The target is a helix-turn-helix domain-containing protein from Flavobacteriaceae, and the binder is a nanobody. The structures and the verdicts on binding that follow are all computed, with no affinity measurement to back them.

Target sequence: MSESFSLELKNKLEHLMSSEKLYLRHELRLDDIAELLDISRHHASQVINENFNLNFYDFVNAYRIEEAKAKLCSGFENSSESISDIAYQCGFNNRVSFYKAFKKITHTTPTEFMIRAA

Starting nanobody: QVQLVESGGGLVQAGGSLRLSCAASESISSLQSMGWFRQAPGPEREFVATINLKRGRTYYRNSVKGRFTISRDNAKNTVYLQMNNMKPEDTAVYYCAAEPPSSWDDPNANDYWGQGTQVTVSS

The predicted pose of the binder on its target:
């Protein structure tokens, strides 16, 4: 795949992710990305790896964690919601996956993040 | 330690309904949340529906919204999953899970899990 074509697909993918919020879909698969870009599953993986240096799982989780950070910053109250509530709203299938992704990407815990944002 | 016992699984025709029950060995009002997860043939156990037991808010996997309803009965320490308009893709082992209190920043905190109940949707 040429570098210029790969960059074109990167830009289209970013636009689709932001405009349709695909990352909030719990069942989002690499095949779905491939279909939307009209390329093979292999090429979709290649576009993500080459342009973001991430596999599909980590690529999607990066968007999900940005959504989670926005929710935590917007006046979220700990007494009214659990970490699980945020995880599920952001497309994660379980609390453990959310916590691992959050810490991997932000290098902090959700509670530490909320305290610093307040 | 909380024990969770699922019941109500079985075989159902596409378009049909089933109701799953999850009875807890202790008061569910002391838990943060309870919910349902499922494992289809494939690699991952996936979120289906949860209820925040402090506020009563419910959350659903996108593919089941409008078809499945989670509810609770605090007096019976039981959480239910009403599954309507079932599809073959809903075929899975369904597990009940409960989130203990004070699990906010503990990535190794174990949820409580039931043994699972098979749900099979035939076309």
């Amino acid at each position: 795949m040429s570098e210029s074509f790969s960059l074109e697909l990167k830009n289209k993918l970013e636009h689709l992710m932001s405009s349709e919020k695909l990352y909030l879909r719990h069942e989002l698969r690499l095949d779905d990305i491939a279909e939307l870009l009209d390329i093979s599953r292999h090429h979709a993986s290649q576009v993500i790896n080459e342009n973001f240096n991430l596999n599909f799982y980590d690529f999607v989780n990066a968007y999900r964690i940005e959504e989670a950070k926005a929710k935590l910053c917007s006046g979220f109250e700990n007494s009214s919601e659990s970490i699980s509530d945020i995880a599920y709203q952001c497309g994660f299938n379980n609390r453990v996956s959310f916590y691992k992704a959050f810490k991997k990407i932000t290098h902090t815990t959700p509670t530490e993040f909320m305290i610093r944002a307040a | 330690q909380v024990q969770l016992v699922e019941s109500g699984g079985g075989l159902v025709q596409a378009g049909g309904s089933l109701r799953l029950s999850c009875a807890a060995s202790e008061s569910i009002s002391s838990l943060q949340s309870m919910g349902w997860f499922r494992q289809a043939p494939g690699p991952e156990r996936e979120f289906v529906a949860t209820i925040n037991l402090k506020r009563g808010r419910t959350y659903y996997r996108n593919s089941v919204k409008g078809r499945f309803t989670i509810s609770r009965d605090n007096a019976k320490n039981t959480v239910y999953l009403q599954m309507n308009n079932m599809k073959p893709e809903d075929t899975a082992v369904y597990y009940c899970a409960a989130e203990p209190p004070s699990s906010w920043d503990d990535p190794n905190a174990n949820d409580y899990w039931g043994q699972g109940t098979q749900v099979t949707v035939s076309s």

Residues are numbered sequentially along each chain, without an antibody numbering scheme. The nanobody's CDR2 lies along the target's Ser80 and Glu81 loop and the helix carrying Asp85, Tyr88 and Gln89. Framework residues Phe37 and Phe47 rest against target Tyr88, while framework Arg61 reaches His26, Glu27 and Asn93. CDR3 runs past target Ser84, Arg95, Tyr99 and Thr111. Each step is made on the parent, the best design so far, and compared with it.

## Step 1: position 52

The mutation p.Asn52Ser shortens a CDR2 side chain that hydrogen-bonds to target Asp85. Predicted binding is reduced, and the parent stays. The variant has no reliable pose from which to read contacts, but serine may be too short to replace the amide's bond.

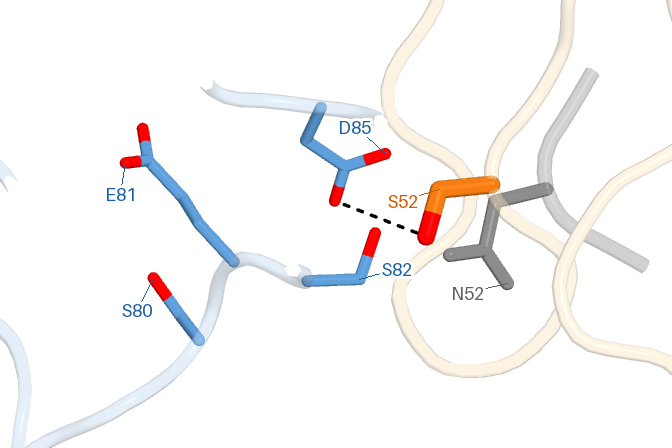
Close-up of p.Asn52Ser near target Ser80, Glu81, Ser82 and Asp85, with the old side chain gray, the new one orange and target residues blue. In every panel, a dashed line is a polar contact in that particular model; some don't hold up in repeat predictions, and the text doesn't count them.

## Step 2: position 55

In CDR2, Arg55 leans on target Ser80, and p.Arg55Lys exchanges it for another long cation. The variant scores level with the parent and is set aside. Lysine touches Ser80 too, suggesting that this contact needs nothing specific to arginine.

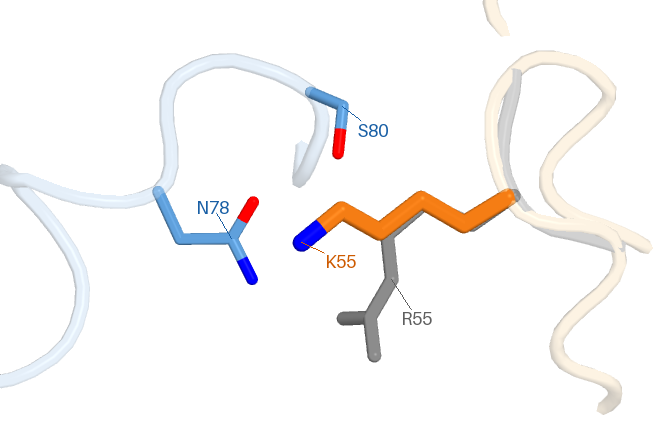
The p.Arg55Lys site beside target Asn78 and Ser80, with the old binder laid onto the new pose.

## Step 3: position 109

With p.Ala109Asp, an acid enters CDR3 where the alanine's backbone hydrogen-bonds to target Arg95. Computed binding holds steady, so alanine remains. The aspartate finds no lasting partner, despite the nearby positive charge, and binder Trp104 trades target Phe76 and Met114 for Ser84. The lost backbone bond appears dispensable.

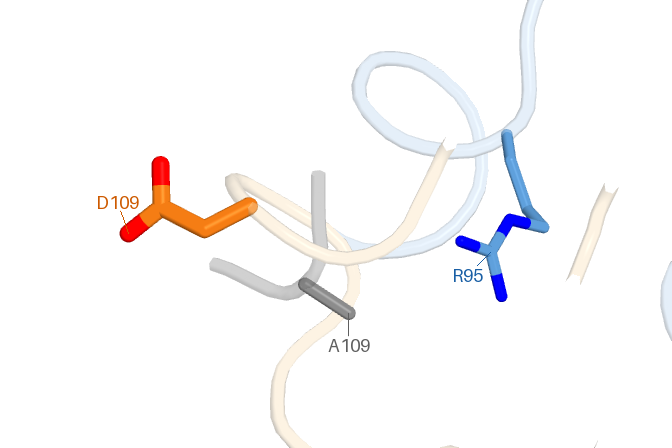
Close-up of p.Ala109Asp with target Arg95.

## Step 4: position 57

Arg57 of CDR2 forms a salt bridge with target Glu81; p.Arg57Lys changes the group that carries its charge. Predicted binding is unchanged, and the parent is retained. Lysine makes the same bridge, so either cation seems adequate.

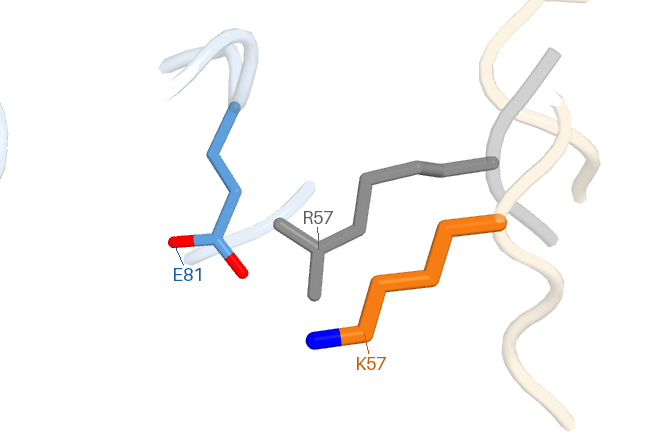
Close-up of p.Arg57Lys with target Glu81.

## Step 5: position 52

The mutation p.Asn52Leu puts a hydrocarbon of similar size in place of the amide bonded to target Asp85. The variant is expected to be a weaker binder and is dropped. Its placement on the target is too uncertain to describe. Leucine cannot donate a side-chain hydrogen bond, and together with the serine result this suggests that both reach and polarity matter here.

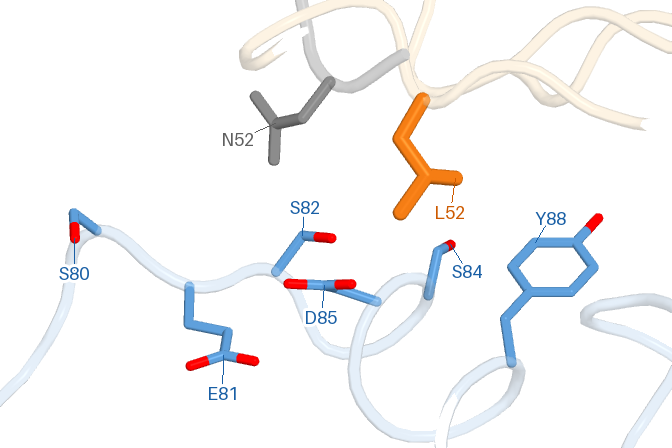
The p.Asn52Leu site among target Ser80, Glu81, Ser82, Ser84, Asp85 and Tyr88.

## Step 6: position 103

Ser103 in CDR3 hydrogen-bonds through its backbone to target Arg95, and p.Ser103Glu gives it a longer, acidic side chain. Computed binding stays about the same, and serine is kept. The glutamate makes no persistent contact with the target. As at position 109, losing a backbone bond to Arg95 seems to cost little.

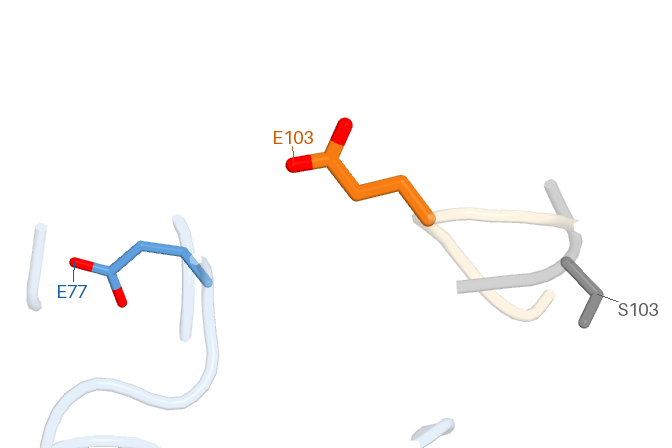
The p.Ser103Glu site and target Glu77, with the old binder laid onto the new pose.

## Step 7: position 55

Here p.Arg55Ser replaces the long cation against target Ser80 with a small, neutral hydroxyl. Predicted binding is improved, and this variant becomes the parent. Serine still touches Ser80, and binder Arg57 now lies against target Glu81. Farther away, binder Trp104 leaves Phe76 and Met114 for Ser84, though that shift also occurred in step 3 without benefit. Since lysine gave no gain, a compact side chain probably fits this target loop more easily than a long, charged one.

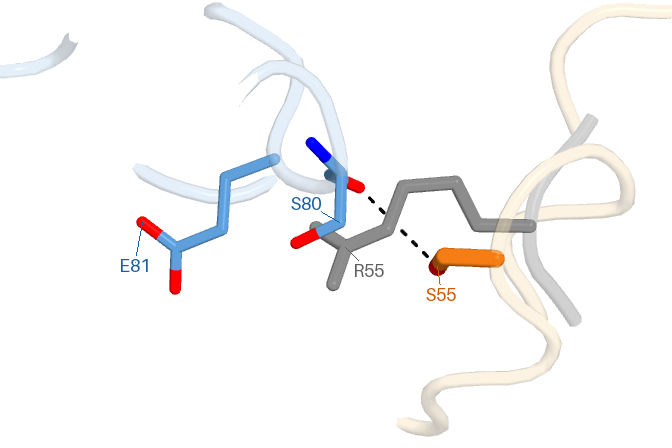
Close-up of p.Arg55Ser with target Ser80 and Glu81.

## Step 8: position 55

The mutation p.Ser55Thr adds a methyl group to the residue touching target Ser80. It scores about even with the parent, which keeps its serine. Threonine preserves the contact, binder Arg57 eases off Glu81, and binder Trp104 swaps Ser84 for Met114. Either small hydroxyl residue appears to suit the site.

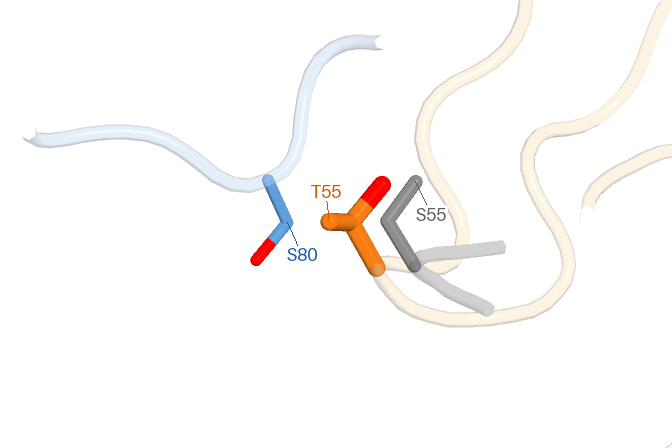
Close-up of p.Ser55Thr with target Ser80.

## Step 9: position 59

Tyr59 of CDR2 rests on target Asp85 and Gln89, and p.Tyr59Asp replaces its ring with a short acid. Predicted binding is essentially unchanged, so tyrosine stays. The aspartate still meets Gln89 but sits close to the like charge of Asp85. The ring seems replaceable, although the contacts do not explain why the charge goes unpunished.

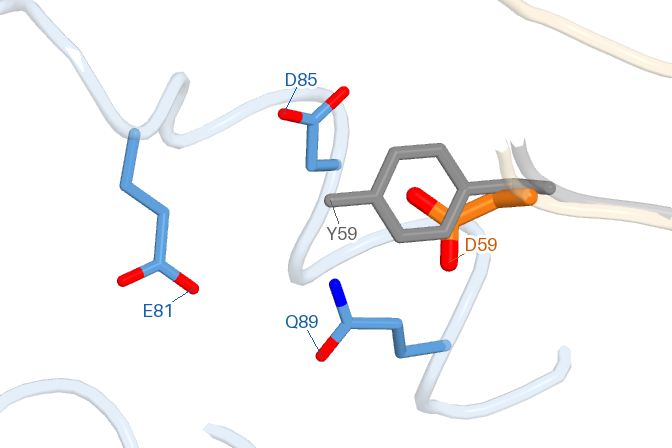
Close-up of p.Tyr59Asp with target Glu81, Asp85 and Gln89.

## Step 10: position 104

In the parent, CDR3's Trp104 presses against target Ile83, Ser84, Arg95 and Phe98. The mutation p.Trp104Ser removes that large ring system. Computed binding goes up, and the variant takes over as parent. Serine only grazes target Tyr99, but binder Gln32 gains a hydrogen bond to the backbone of Ser80 and binder Asp105 settles against Tyr99. Binder Arg57 loses its close fit with Glu81. The tryptophan, whose partners have varied between models, may have been keeping neighboring residues from seating well.

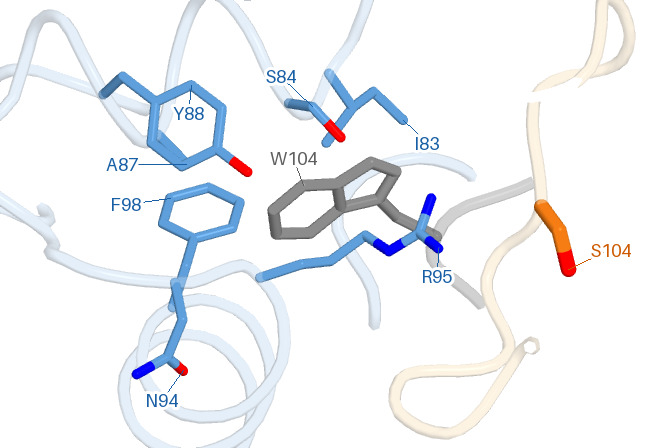
The p.Trp104Ser site among target Ile83, Ser84, Tyr88, Arg95 and Phe98.

## Step 11: position 104

With p.Ser104Phe, an aromatic ring replaces the serine that brushes target Tyr99. This is predicted to weaken binding, so Ser104 remains. Phenylalanine reaches target Ile83, but the Gln32 bond to Ser80 and the Asp105 contact with Tyr99 both disappear. Both aromatics trail serine, which supports the inference that bulk here costs more in the surroundings than it earns locally.

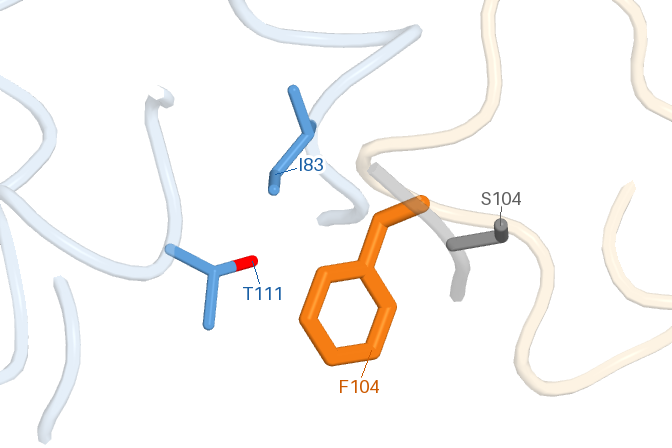
Close-up of p.Ser104Phe with target Ile83 and Thr111.

## Step 12: positions 54, 57 and 59

The combination p.Lys54Arg + p.Arg57Lys + p.Tyr59Ile alters CDR2. Beforehand, Lys54 skims target Ser80, Arg57 skims Gln89, and Tyr59 lies on Asp85 and Gln89. The variant is expected to be a stronger binder, and all three mutations carry forward. Arg54 sits more fully against Ser80, Lys57 lightly touches Glu81 and Gln89, and Ile59 adds Tyr88 to the tyrosine's former partners. A branched hydrocarbon plausibly fits well beside that aromatic ring. No single mutation can take the credit, although p.Arg57Lys alone was neutral on an earlier parent.

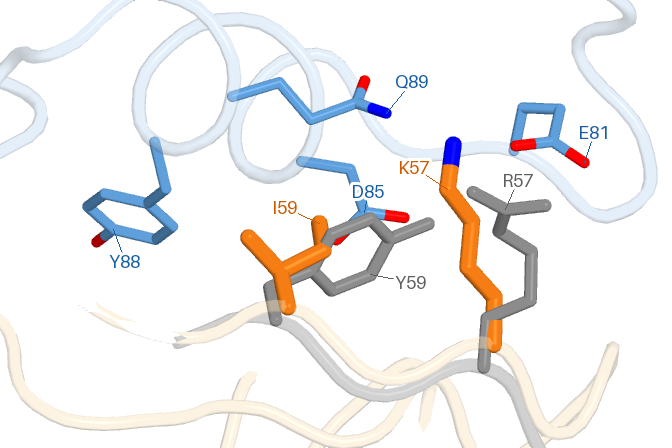
Close-up of p.Tyr59Ile and p.Arg57Lys with target Glu81, Asp85, Tyr88 and Gln89.

## Step 13: positions 57, 99 and 107

The set p.Lys57Ile + p.Glu99Thr + p.Pro107Val spans CDR2 and CDR3. In the parent, Lys57 brushes target Glu81 and Gln89, Glu99 hydrogen-bonds to Ser84, and Pro107 nestles against Val96 and Tyr99. Computed binding goes down sharply, and the set is discarded. Ile57 has no stable partner, Thr99 bonds to Arg95 instead of Ser84, and Val107 keeps only Tyr99. Losing the Ser84 bond, proline's rigidity or the charge near Glu81 could each contribute, but their effects cannot be separated.

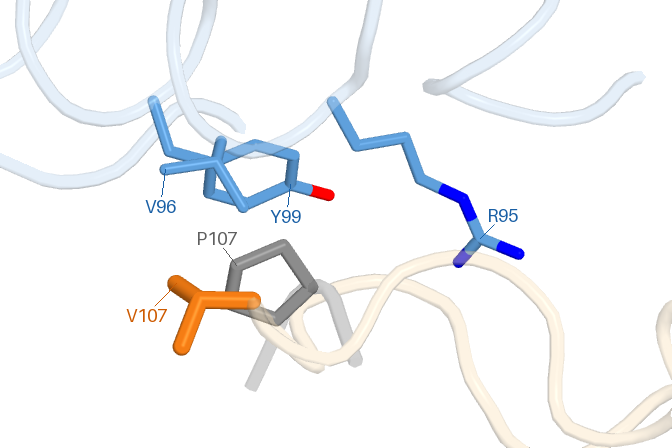
Close-up of p.Pro107Val with target Arg95, Val96 and Tyr99.

## Step 14: positions 50, 52 and 57

All of p.Thr50Leu + p.Asn52Ser + p.Lys57Ile fall in CDR2. Thr50 touches target Tyr88, Asn52 hydrogen-bonds to Asp85 and the Ser80 backbone, and Lys57 lightly meets Glu81 and Gln89. The variant scores far below the parent, which stands. Leu50 contacts Asp85 and Tyr88, Ile57 contacts Glu81, and Ser52 only skims the asparagine's former partners. Binder Glu99 ends up near the like-charged Asp85, and binder Asn62 loses its backbone bond to His26.

Replacing polar partners with hydrocarbon beside target acids is a plausible cause. Step 1 makes p.Asn52Ser a suspect, and p.Lys57Ile is shared with step 13, but neither is isolated here.

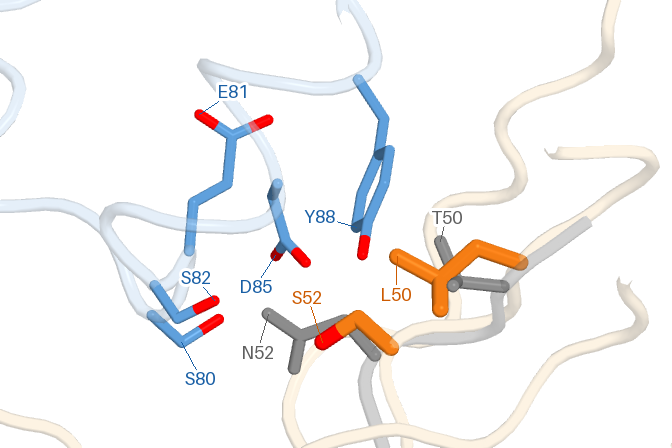
Close-up of p.Asn52Ser and p.Thr50Leu with target Ser80, Glu81, Ser82, Asp85 and Tyr88.

## Step 15: position 108

The mutation p.Asn108Thr changes a CDR3 residue with no regular target contact. Predicted binding is unchanged, and asparagine stays. Threonine also fails to engage the target, which likely explains the indifference.

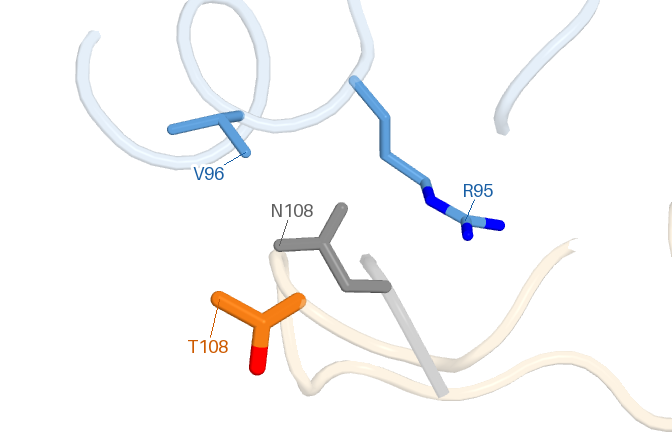
Close-up of p.Asn108Thr with target Arg95 and Val96.

## The resulting design

The best design is the one from step 12, carrying p.Lys54Arg + p.Arg55Ser + p.Arg57Lys + p.Tyr59Ile + p.Trp104Ser. It is expected to be a much stronger binder than the starting nanobody, and its modelled interface has moderate confidence.

Final nanobody: QVQLVESGGGLVQAGGSLRLSCAASESISSLQSMGWFRQAPGPEREFVATINLRSGKTIYRNSVKGRFTISRDNAKNTVYLQMNNMKPEDTAVYYCAAEPPSSSDDPNANDYWGQGTQVTVSS

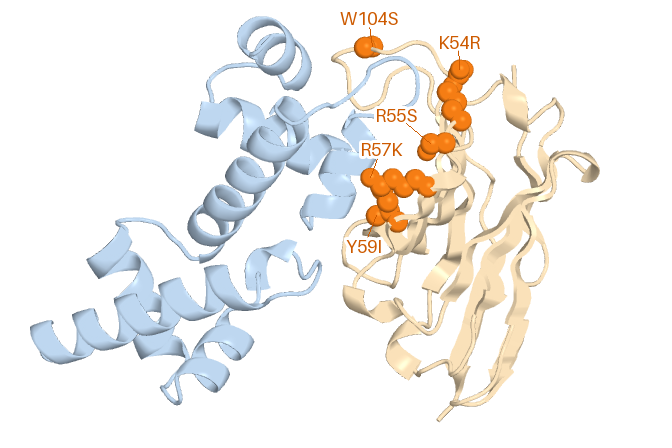
The whole final complex, with the target pale blue, the binder pale orange and side chains that differ from the start shown as orange spheres.

## What this target wants

The predictions favor a nonpolar patch around target Tyr88, supplied by binder Phe37, Phe47, Thr50 and Ile59, with polar partners nearby. The best-supported of these is binder Asn52, whose amide bonds to Asp85 and the Ser80 backbone. Binder Gln32 and Arg54 also engage Ser80.

In CDR3, the model pairs binder Glu99 with target Ser84, Asp111 with Arg95, Asp105 with Thr109 and Thr111, and Pro107 with Val96 and Tyr99. On the framework, Arg61 forms a salt bridge to target Glu27, and Phe47 meets Asn93 backbone to backbone. None of these binder residues was tested alone.

The predictions also favor small polar side chains at binder positions 55 and 104, and accept arginine or lysine at 57. They argue against aromatics at 104, serine or leucine at 52 and, less certainly, isoleucine at 57. Acids added at 103 or 109 bring no predicted gain.